The site posed a mixed chemical problem: charged side chains sat beside small nonpolar patches, and loops left backbone groups exposed that could hydrogen-bond. It lies on a DUF302 domain-containing protein from Cytophagales, and the sequence shown may be only one domain of it. Two helical stretches of the target, around Tyr12 and Ser150, flanked the site. Arg25 came from a strand, and Gly27, Ser28, Asn106, Glu107 and Val152 from loops. A binder had to bury the greasy parts without stranding the polar ones.

Target sequence: MSDKNKIAEENYKESMHTPYALSRRYGSLTFEVAVQNVRDALNQMELKVVNHFNLHDHIQENLGKEINRYTILGACNAELALEALSTENKAGIMLPCNVIVQEMDNEGIIEVSVVDPTVTFSLAKNEKLTTMGTKAKERLHQILDHIEKSNVKL

The binder was a 73-residue minibinder that met the target mainly through its helices 2 and 3 and the loop between them.

Starting binder sequence: MIKFILDEAQLEGMSPEDREKLRMLLKLLARLQKKQAAGDGDHDDFNDVEISIVIEQIYELLAKYNITPKVKQ

A model of the two together, with the target as the first chain:
Amino acid sequence: MSDKNKIAEENYKESMHTPYALSRRYGSLTFEVAVQNVRDALNQMELKVVNHFNLHDHIQENLGKEINRYTILGACNAELALEALSTENKAGIMLPCNVIVQEMDNEGIIEVSVVDPTVTFSLAKNEKLTTMGTKAKERLHQILDHIEKSNVKL
Amino acid sequence: MIKFILDEAQLEGMSPEDREKLRMLLKLLARLQKKQAAGDGDHDDFNDVEISIVIEQIYELLAKYNITPKVKQ
């Protein structure tokens, strides 16, 4: 009984997996509330939202094609950014840290994905930047935990 | 359709936070089961897995308070 469920749940988790991001699904949220919860969580982790891009609107406006709602948030801590630029002067290519909020086909199911900065920063092959990526990753993971406090994690 | 049957007396010991979480879980379960009954999933959809995860969370939450629900299909 539980072996079938474990296999199905592992396949579900694998369906969300990418090497460059951590993703979790939450139930019982509207898209708008999910975006706001992510913005609030970022602020609590001292990551200021500096970009807010509704990709679904851009696609609709330019191609006339509807997709599920898809918001990209760029988040940045100024102190960490200054340290990164002091180490790698083109680090801005990998800043701000992106967080995405996606509306799934089932109403009330939202997927939130945060970049893994240890993966993206490793492209610079700079050990000091990789260390900063670990610090940023910990803050970004805490966003997902913060959202869970008042939501159904799938 | 799986339906959890719980009376208000069983819920009186639950924290307000856990009562709200139970409400959210039951509402989500109903929604997911409506989609399943509509037959929109035809091969690799995860609707069944999502239903299973929600059911497990309902049981876990109720077990925290030693509540044994009646369950109907």

In the starting model, binder Phe46 packed on target Asn11, Tyr12 and Ser15, while binder Arg31 hydrogen-bonded to the backbone of target Glu107. All structures and binding effects described here were calculated; none was measured. Each design was compared with the best one so far, the baseline.

### Design 1: positions 11 and 41

The swaps were leucine 11 to methionine, in helix 1, and glycine 41 to glutamate, in a loop. The interaction made by this variant was predicted to gain strength over the baseline, so it became the new baseline. Neither residue steadily touched the target before or after, so the gain was not explained directly. Elsewhere, binder Lys21 gained a hydrogen bond to the backbone of target Asn151, and Arg31 one to that of Gly27. Binder Glu50 lost its salt bridge with target Arg25 but now packed on Leu154, and Glu56 no longer sat near the like-charged Glu9.

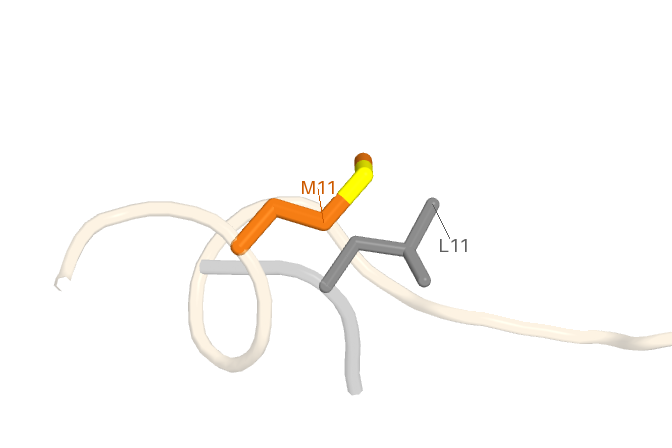
Leucine 11 to methionine, with the old side chain gray and the new one orange; no target residue, which would be blue, is close enough to be drawn. Each close-up shows one of several predicted models, with close polar atoms joined by dashes; some don't hold up in repeat predictions, and the text doesn't count them.

### Design 2: positions 21, 24 and 28

Three swaps fell along helix 2: lysine 21 to methionine, methionine 24 to lysine, and leucine 28 to valine. The variant was scored against the baseline, and its predicted binding was judged better; it was carried forward. Met21 gave up Lys21's hydrogen bond to the backbone of target Asn151 but packed on Ser150 and Asn151. Lys24 still packed on Ser28 and added a hydrogen bond to the backbone of Ser150. Val28 kept Gly27 and Val152 and also reached Ser28. The new polar contact at 24 may have helped, though the three effects could not be separated.

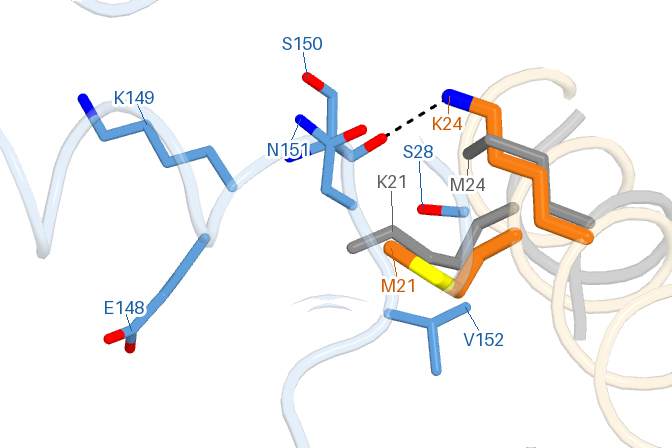
Lysine 21 to methionine and methionine 24 to lysine, near target Ser28, Ser150, Asn151 and Val152.

### Design 3: positions 24 and 46

Here lysine 24 went to methionine in helix 2, and phenylalanine 46 to asparagine in the loop before helix 3. Given these swaps, the binder was expected to bind the target worse, and the baseline stayed. Met24 packed on target Leu29, Ser150, Asn151 and Val152 but lost Lys24's hydrogen bond to the Ser150 backbone. Asn46 hydrogen-bonded to Ser15 and kept Tyr12, but no longer packed on Asn11 or Ser15. Small, polar asparagine probably filled the space less well than phenylalanine. Arg31 gained bonds to the backbones of Ser28 and Leu29, which evidently did not compensate.

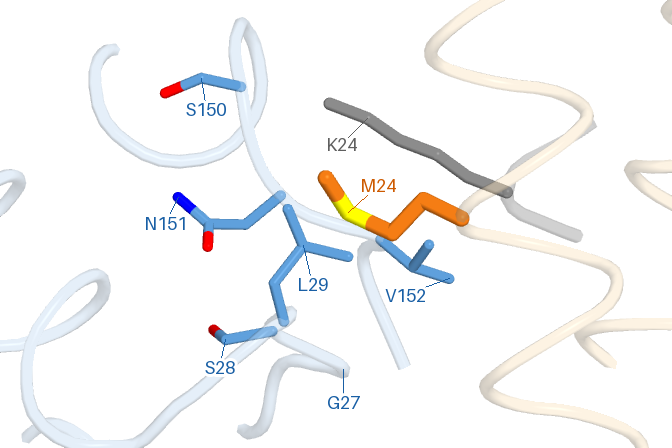
Lysine 24 to methionine, near target Ser28, Ser150, Asn151 and Val152.

### Design 4: positions 35, 44 and 50

The swaps were lysine 35 to arginine at the end of helix 2, aspartate 44 to glutamate in the loop, and glutamate 50 to tyrosine in helix 3. Versus the baseline, this variant was predicted to bind better, and it became the new baseline. Arg35 kept its packing on target Asn106 and added a hydrogen bond to it. Glu44, where aspartate had made no steady contact, formed a salt bridge with Arg25. Tyr50 lost Glu50's hydrogen bonds to Tyr12 and Asn106 but bonded to Arg25 and packed on Tyr12, Ile109 and Leu154. Its larger aromatic surface plausibly suited that nonpolar patch.

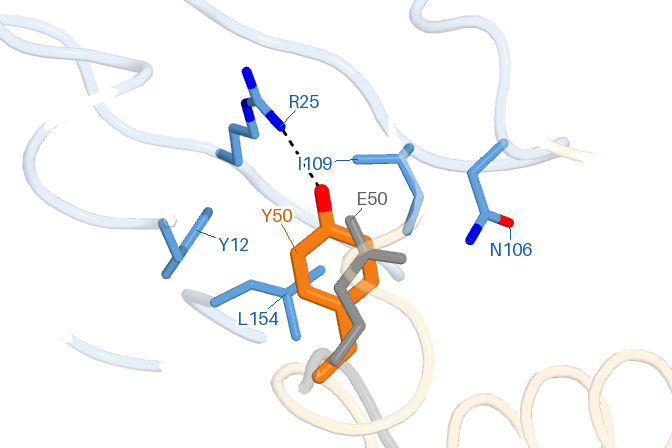
Glutamate 50 to tyrosine, near target Tyr12, Arg25, Ile109 and Leu154.

### Design 5: positions 28 and 31

Two helix 2 residues changed: valine 28 to glutamate and arginine 31 to tyrosine. The binder's grip on the target was thereby much loosened, according to the prediction, and the baseline stayed. Val28 had packed on target Gly27, Ser28 and Val152. Arg31 had hydrogen-bonded to the backbones of Gly27, Glu107 and Gly108 and packed on Gly108. The model gave no trustworthy placement for the variant, so its new contacts could not be read. Putting a charge where valine had packed may have contributed.

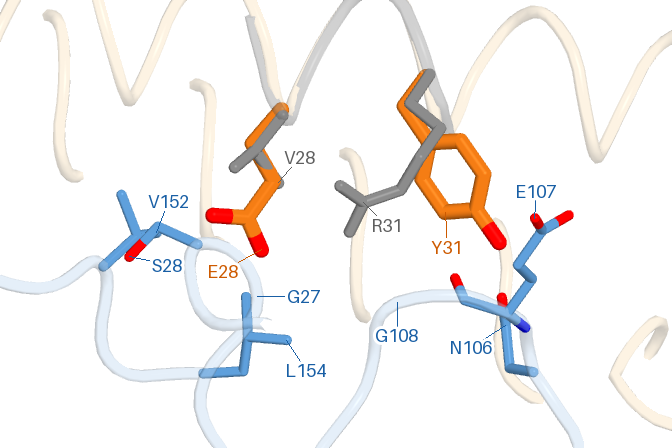
Valine 28 to glutamate and arginine 31 to tyrosine, laid onto the earlier design's pose, near target Gly27, Glu107 and Gly108.

### Design 6: positions 13 and 44

Glycine 13 went to leucine in helix 1, and glutamate 44 to aspartate in the loop. With both in place, predicted binding stayed about level, and the baseline was kept. Position 13 steadily touched nothing on the target either way. Asp44 lost the salt bridge with target Arg25 and came only marginally close to Arg25 and Asn106, perhaps because its side chain is shorter. Losing that bridge carried no clear predicted cost here.

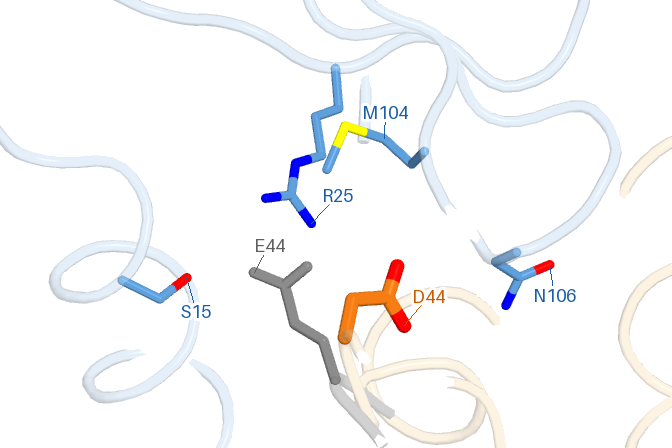
Glutamate 44 to aspartate, near target Arg25 and Asn106.

### Design 7: positions 25, 31 and 35

Three helix 2 swaps came together: leucine 25 to phenylalanine, arginine 31 to leucine, and arginine 35 to phenylalanine. The interaction was predicted to lose a great deal of strength against the baseline, which stayed. Leu25 had packed on target Val152, Arg31 had bonded to the loop backbones, and Arg35 had bonded to Asn106. Again no reliable pose emerged. Leucine and phenylalanine side chains cannot hydrogen-bond, so the polar roles of both arginines were probably left unfilled.

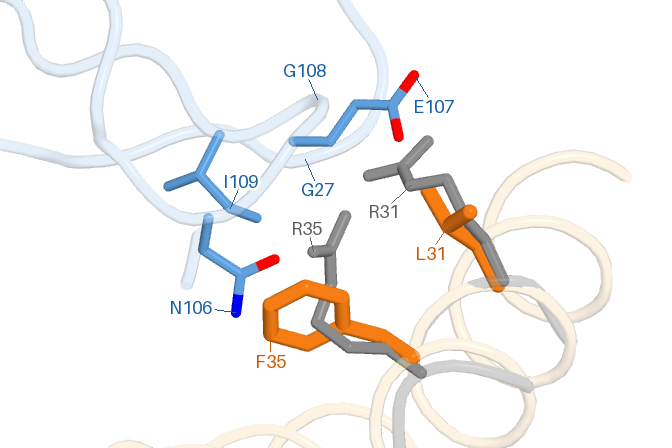
Arginine 31 to leucine and arginine 35 to phenylalanine, laid onto the earlier design's pose, near target Asn106, Glu107 and Gly108.

### Design 8: positions 32, 35 and 49

The swaps were leucine 32 to phenylalanine and arginine 35 to histidine in helix 2, and valine 49 to glycine in helix 3. Scored against the baseline, the variant's predicted binding was judged far worse, and the baseline stayed. Leu32 had made only slight contact with target Asn106 and Ile109, whereas Val49 had packed on Ala8, Glu9 and Tyr12. The variant's pose was too uncertain to interpret. Glycine has no side chain to replace valine's packing, a likely part of the loss.

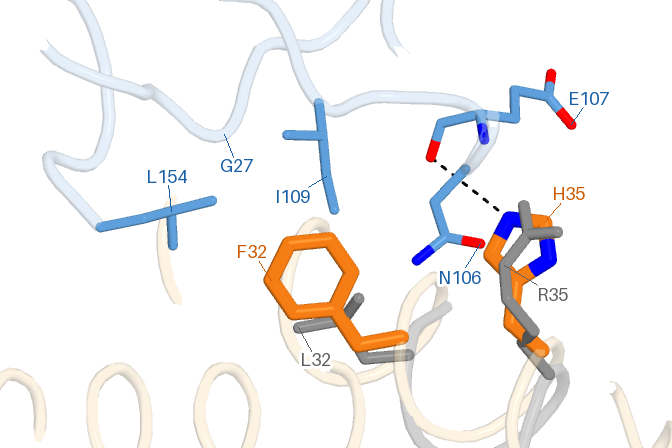
Leucine 32 to phenylalanine and arginine 35 to histidine, near target Asn106, Ile109 and Leu154.

### Design 9: positions 25 and 57

Leucine 25 went to phenylalanine in helix 2, and glutamine 57 to tyrosine in helix 3. Given these swaps, the binder was expected to bind far worse, so the baseline stayed. Leu25 had packed on target Val152, and Gln57 had hydrogen-bonded to the backbone of Lys153. With no dependable pose, the contacts could not show which swap mattered. Both new side chains were bulkier, and poor fit is one possible reason.

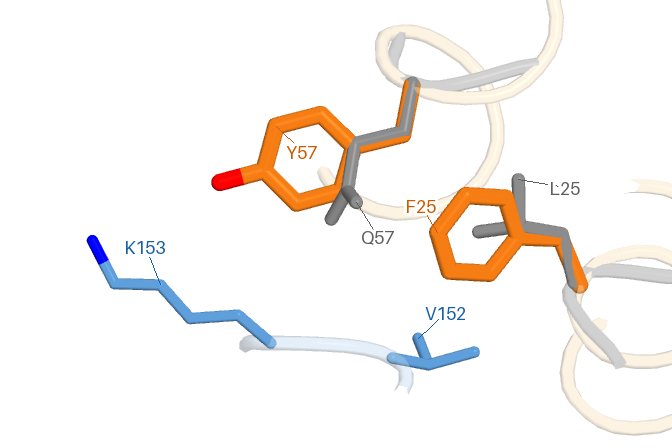
Leucine 25 to phenylalanine and glutamine 57 to tyrosine, laid onto the earlier design's pose, near target Val152 and Lys153.

### Design 10: positions 25 and 31

In helix 2, leucine 25 went to tryptophan and arginine 31 to histidine. Versus the baseline, this variant was predicted to bind far worse, and it was not carried forward. Trp25 still packed on target Val152. His31 kept the hydrogen bond to the Glu107 backbone but lost those to Gly27 and Gly108, along with its packing on Gly108. Lys24 also stopped packing on Ser28. Histidine's shorter reach may explain the contacts lost at 31.

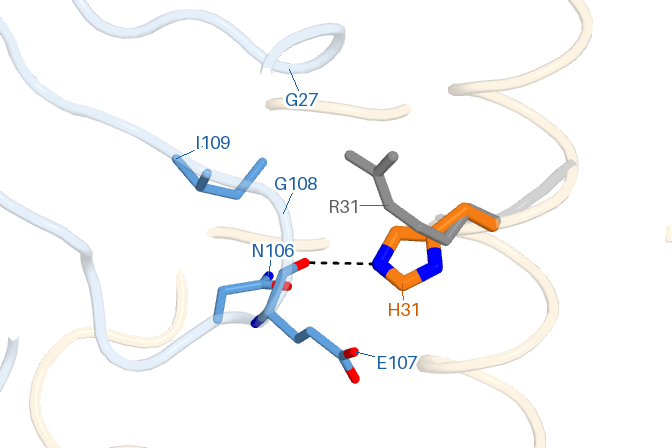
Arginine 31 to histidine, near target Gly27, Glu107 and Gly108.

### Design 11: positions 21 and 46

Methionine 21 went to tyrosine in helix 2, and phenylalanine 46 to tyrosine in the loop. The binder's predicted grip was left about as it was, and the baseline was kept. Tyr21 packed on target Asn151 and Val152 and hydrogen-bonded to the Asn151 backbone, though it left Ser150. Tyr46 held Tyr12 and Ser15 but not Asn11. Lys24's packing on Ser28 and Glu44's salt bridge with Arg25 also vanished. Keeping an aromatic ring at 46 may have limited the damage.

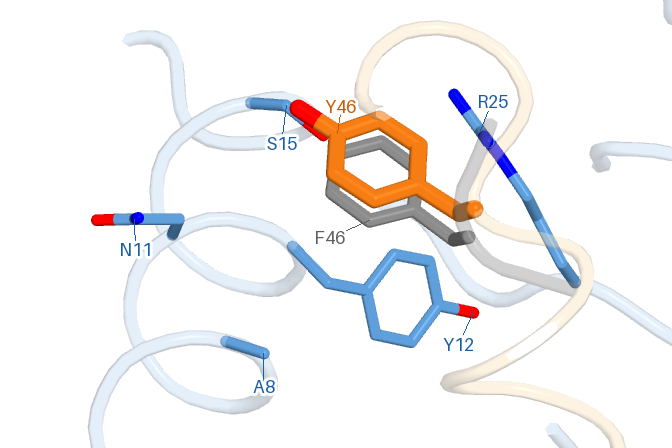
Phenylalanine 46 to tyrosine, near target Asn11, Tyr12 and Ser15.

### Design 12: positions 46, 52 and 53

Phenylalanine 46 went to methionine in the loop, with serine 52 to histidine and isoleucine 53 to leucine in helix 3. With these in place, predicted binding fell sharply, and the baseline stayed. Met46 packed only on target Tyr12. His52 picked up Asn5, and Leu53 kept Ile53's contacts with Tyr12 and Leu154. Arg31 lost its packing on Gly108, and Glu44 its salt bridge with Arg25. The thinner packing at 46 fits the result but may not account for its size.

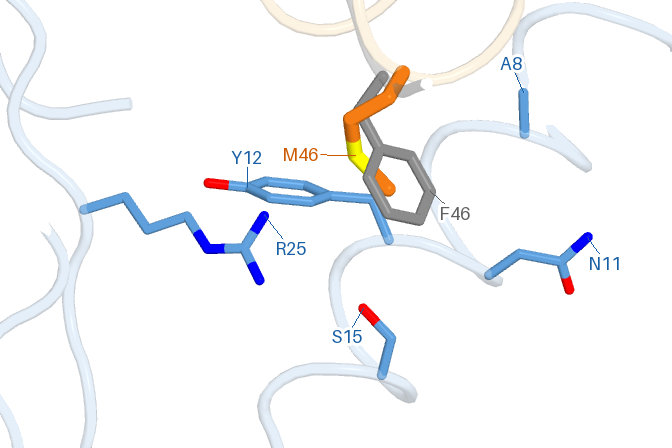
Phenylalanine 46 to methionine in this triple variant, near target Asn11, Tyr12 and Ser15.

### Design 13: positions 24 and 46

Lysine 24 went to arginine in helix 2, and phenylalanine 46 to methionine in the loop. The interaction was predicted to lose strength against the baseline, which stayed. Arg24 kept the hydrogen bond to the target's Ser150 backbone but not the packing on Ser28. Met46 again held only Tyr12, and Glu44's salt bridge with Arg25 was lost. Since positive charge was preserved at 24, charge alone evidently did not secure the baseline's binding.

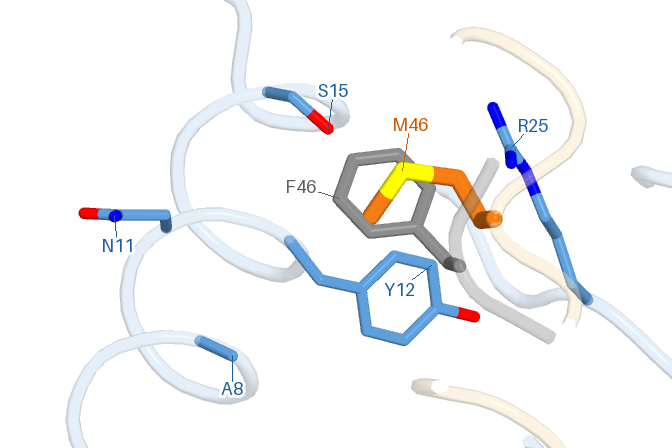
Phenylalanine 46 to methionine, paired with lysine 24 to arginine, near target Asn11, Tyr12 and Ser15.

### Design 14: positions 35, 44 and 57

Arginine 35 went to histidine in helix 2, glutamate 44 to tyrosine in the loop, and glutamine 57 to valine in helix 3. Scored against the baseline, the variant was judged far worse in predicted binding and was dropped. The original residues had bonded to target Asn106, Arg25 and the Lys153 backbone, respectively. No credible pose was available to show what replaced them. Valine's side chain cannot hydrogen-bond, so Gln57's role was probably lost.

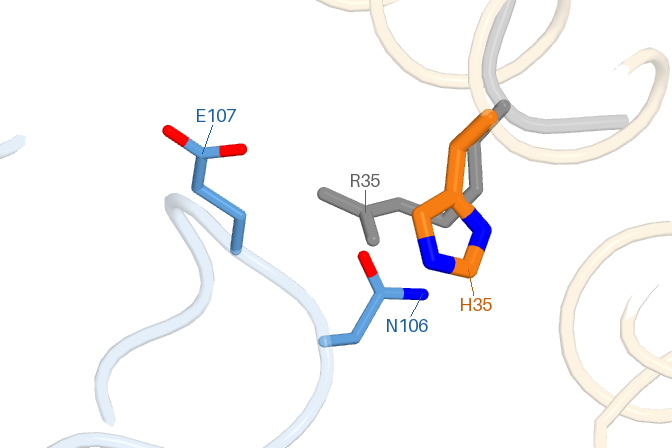
Arginine 35 to histidine, laid onto the earlier design's pose, near target Asn106 and Glu107.

### Design 15: positions 31 and 44

Arginine 31 went to glutamine in helix 2, and glutamate 44 to arginine in the loop. Given these swaps, the binder was expected to bind worse, and the baseline stayed. Gln31 made only a faint contact with target Gly27, losing all its backbone bonds. Arg44 exchanged the salt bridge with Arg25 for one with Asp105, and Asn47's hydrogen bond to Asn106 disappeared. Glutamine's shorter, uncharged side chain was probably a poor stand-in for arginine.

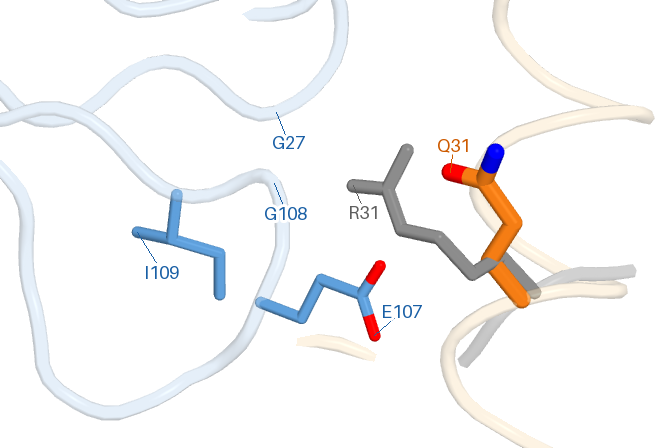
Arginine 31 to glutamine, near target Gly27, Glu107 and Gly108.

### Design 16: positions 31 and 46

Arginine 31 went to glutamine in helix 2, and phenylalanine 46 to isoleucine in the loop. Versus the baseline, the variant was predicted to bind worse, and it was not kept. Gln31 again made only faint contact with target Gly27. Ile46 packed on Tyr12 but lost Asn11 and Ser15, and Glu44's salt bridge with Arg25 went too. Isoleucine is nonpolar but lacks an aromatic ring, which may have mattered beside Tyr12.

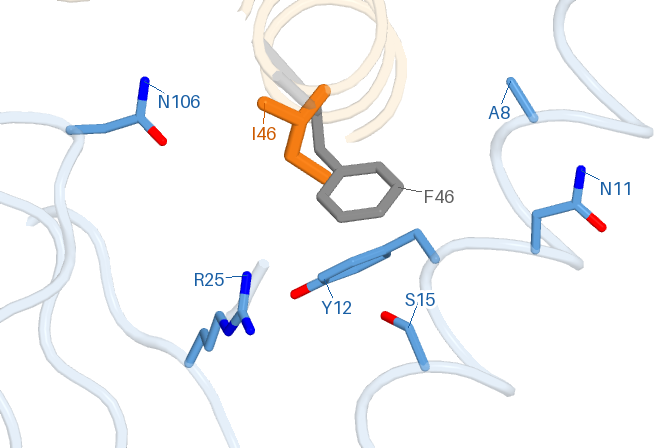
Phenylalanine 46 to isoleucine, near target Asn11, Tyr12 and Ser15.

### Design 17: positions 31, 35 and 44

The swaps were arginine 31 to glutamine and arginine 35 to alanine in helix 2, with glutamate 44 to aspartate in the loop. They greatly loosened the binder's predicted grip, and the baseline stayed. Gln31 this time kept a hydrogen bond to the Glu107 backbone, but Ala35 and Asp44 made no steady target contact. Alanine is too small and nonpolar to replace Arg35's bond to Asn106, a likely contributor.

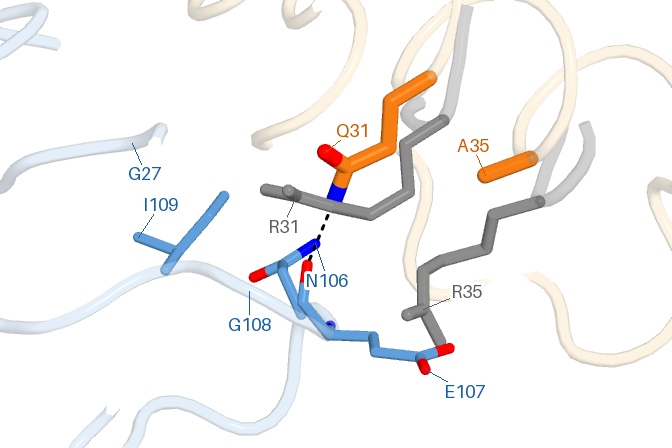
Arginine 31 to glutamine and arginine 35 to alanine, near target Gly27, Asn106 and Glu107.

### Design 18: positions 24 and 46

Lysine 24 went to phenylalanine in helix 2, and phenylalanine 46 to leucine in the loop. With both in place, predicted binding dropped steeply, and the baseline stayed. Phe24 packed on target Ser150 but lost both the hydrogen bond to its backbone and the contact with Ser28. Leu46 made only slight contact with Tyr12, and the salt bridge from Glu44 to Arg25 was gone. Phenylalanine could not supply Lys24's polar bond, a probable part of the loss.

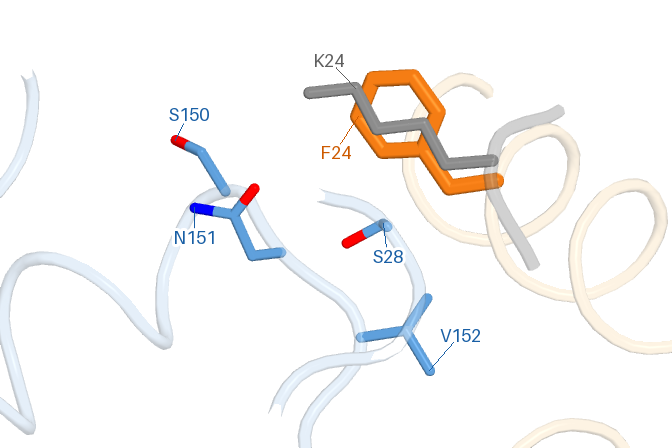
Lysine 24 to phenylalanine, near target Ser28, Ser150 and Asn151.

### Design 19: positions 32, 50 and 53

Leucine 32 went to phenylalanine in helix 2, with tyrosine 50 to arginine and isoleucine 53 to leucine in helix 3. The interaction was predicted to lose much of its strength against the baseline, which stayed. The binder's pose shifted. Phe32 packed on target Ile109 and Leu154, and Arg50 kept Tyr50's packing and gained a salt bridge with Asp105. But Arg50 also sat near Arg25, where like charges probably repelled. Leu53 lost Tyr12, and the bonds from Glu44 to Arg25 and from Asn47 to Asn106 disappeared.

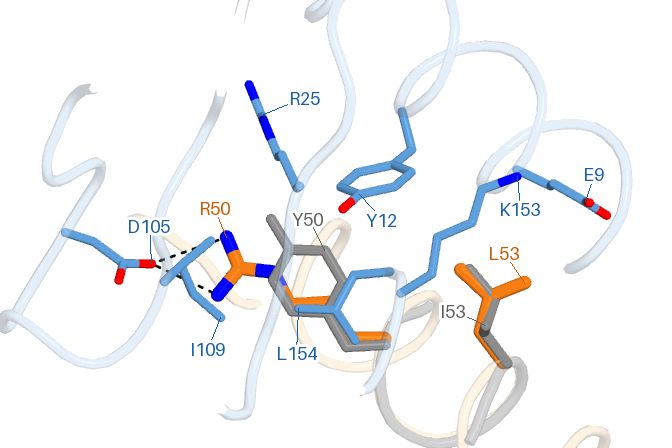
Tyrosine 50 to arginine and isoleucine 53 to leucine, near target Tyr12, Arg25, Asp105 and Leu154.

### The best design and what this target wants

The best design overall was the one from Design 4, predicted to bind far better than the start. It carried methionine 11, methionine 21, lysine 24, valine 28, arginine 35, glutamate 41, glutamate 44 and tyrosine 50.

Final binder sequence: MIKFILDEAQMEGMSPEDREMLRKLLKVLARLQKRQAAGDEDHEDFNDVYISIVIEQIYELLAKYNITPKVKQ

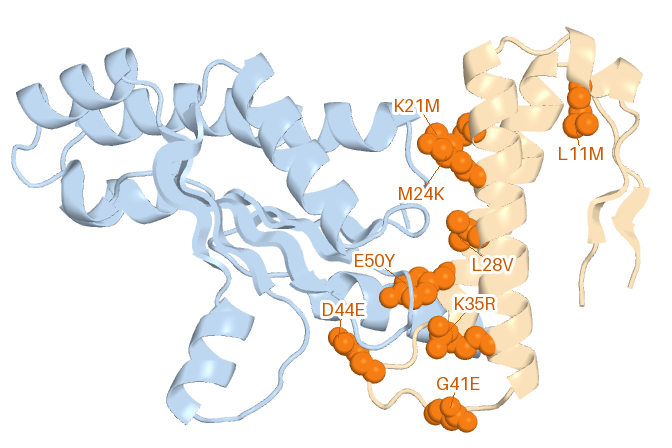
The whole final complex, with the target pale blue, the binder pale orange, and the side chains that differ from the start shown as orange spheres.

Since every design combined swaps, these lessons are what the predictions favored, not proven single-residue effects.

On helix 2, they favored long, positively charged side chains facing the target's loops. Arg31 reached the backbones of Gly27, Glu107 and Gly108, and every variant that replaced it scored worse. Arg35 served Asn106, and each variant without it fared far worse. Lys24 combined contact with Ser28 and a bond to the Ser150 backbone; even arginine there, alongside a change at 46, scored worse. Between these, modest nonpolar residues suited Val152: leucine at 25 and valine at 28. Variants with a larger aromatic at 25, or a charge at 28, did far worse.

At 46, an aromatic residue facing Tyr12 looked best. Tyrosine roughly held level, while variants with asparagine, methionine, isoleucine or leucine all lost ground. On helix 3, Tyr50 covered Tyr12, Ile109 and Leu154 while bonding to Arg25, and putting arginine there came with a large loss. Val49, Ile53 and Gln57 were also best left alone, though the evidence for each was confounded.

Position 44 was more forgiving. Glutamate paired with Arg25, yet two variants without that salt bridge held about level. Position 21 also tolerated tyrosine in place of methionine. What to avoid, then, was removing the polar reach of helix 2, thinning the aromatic contact at 46, or placing positive charge beside Arg25.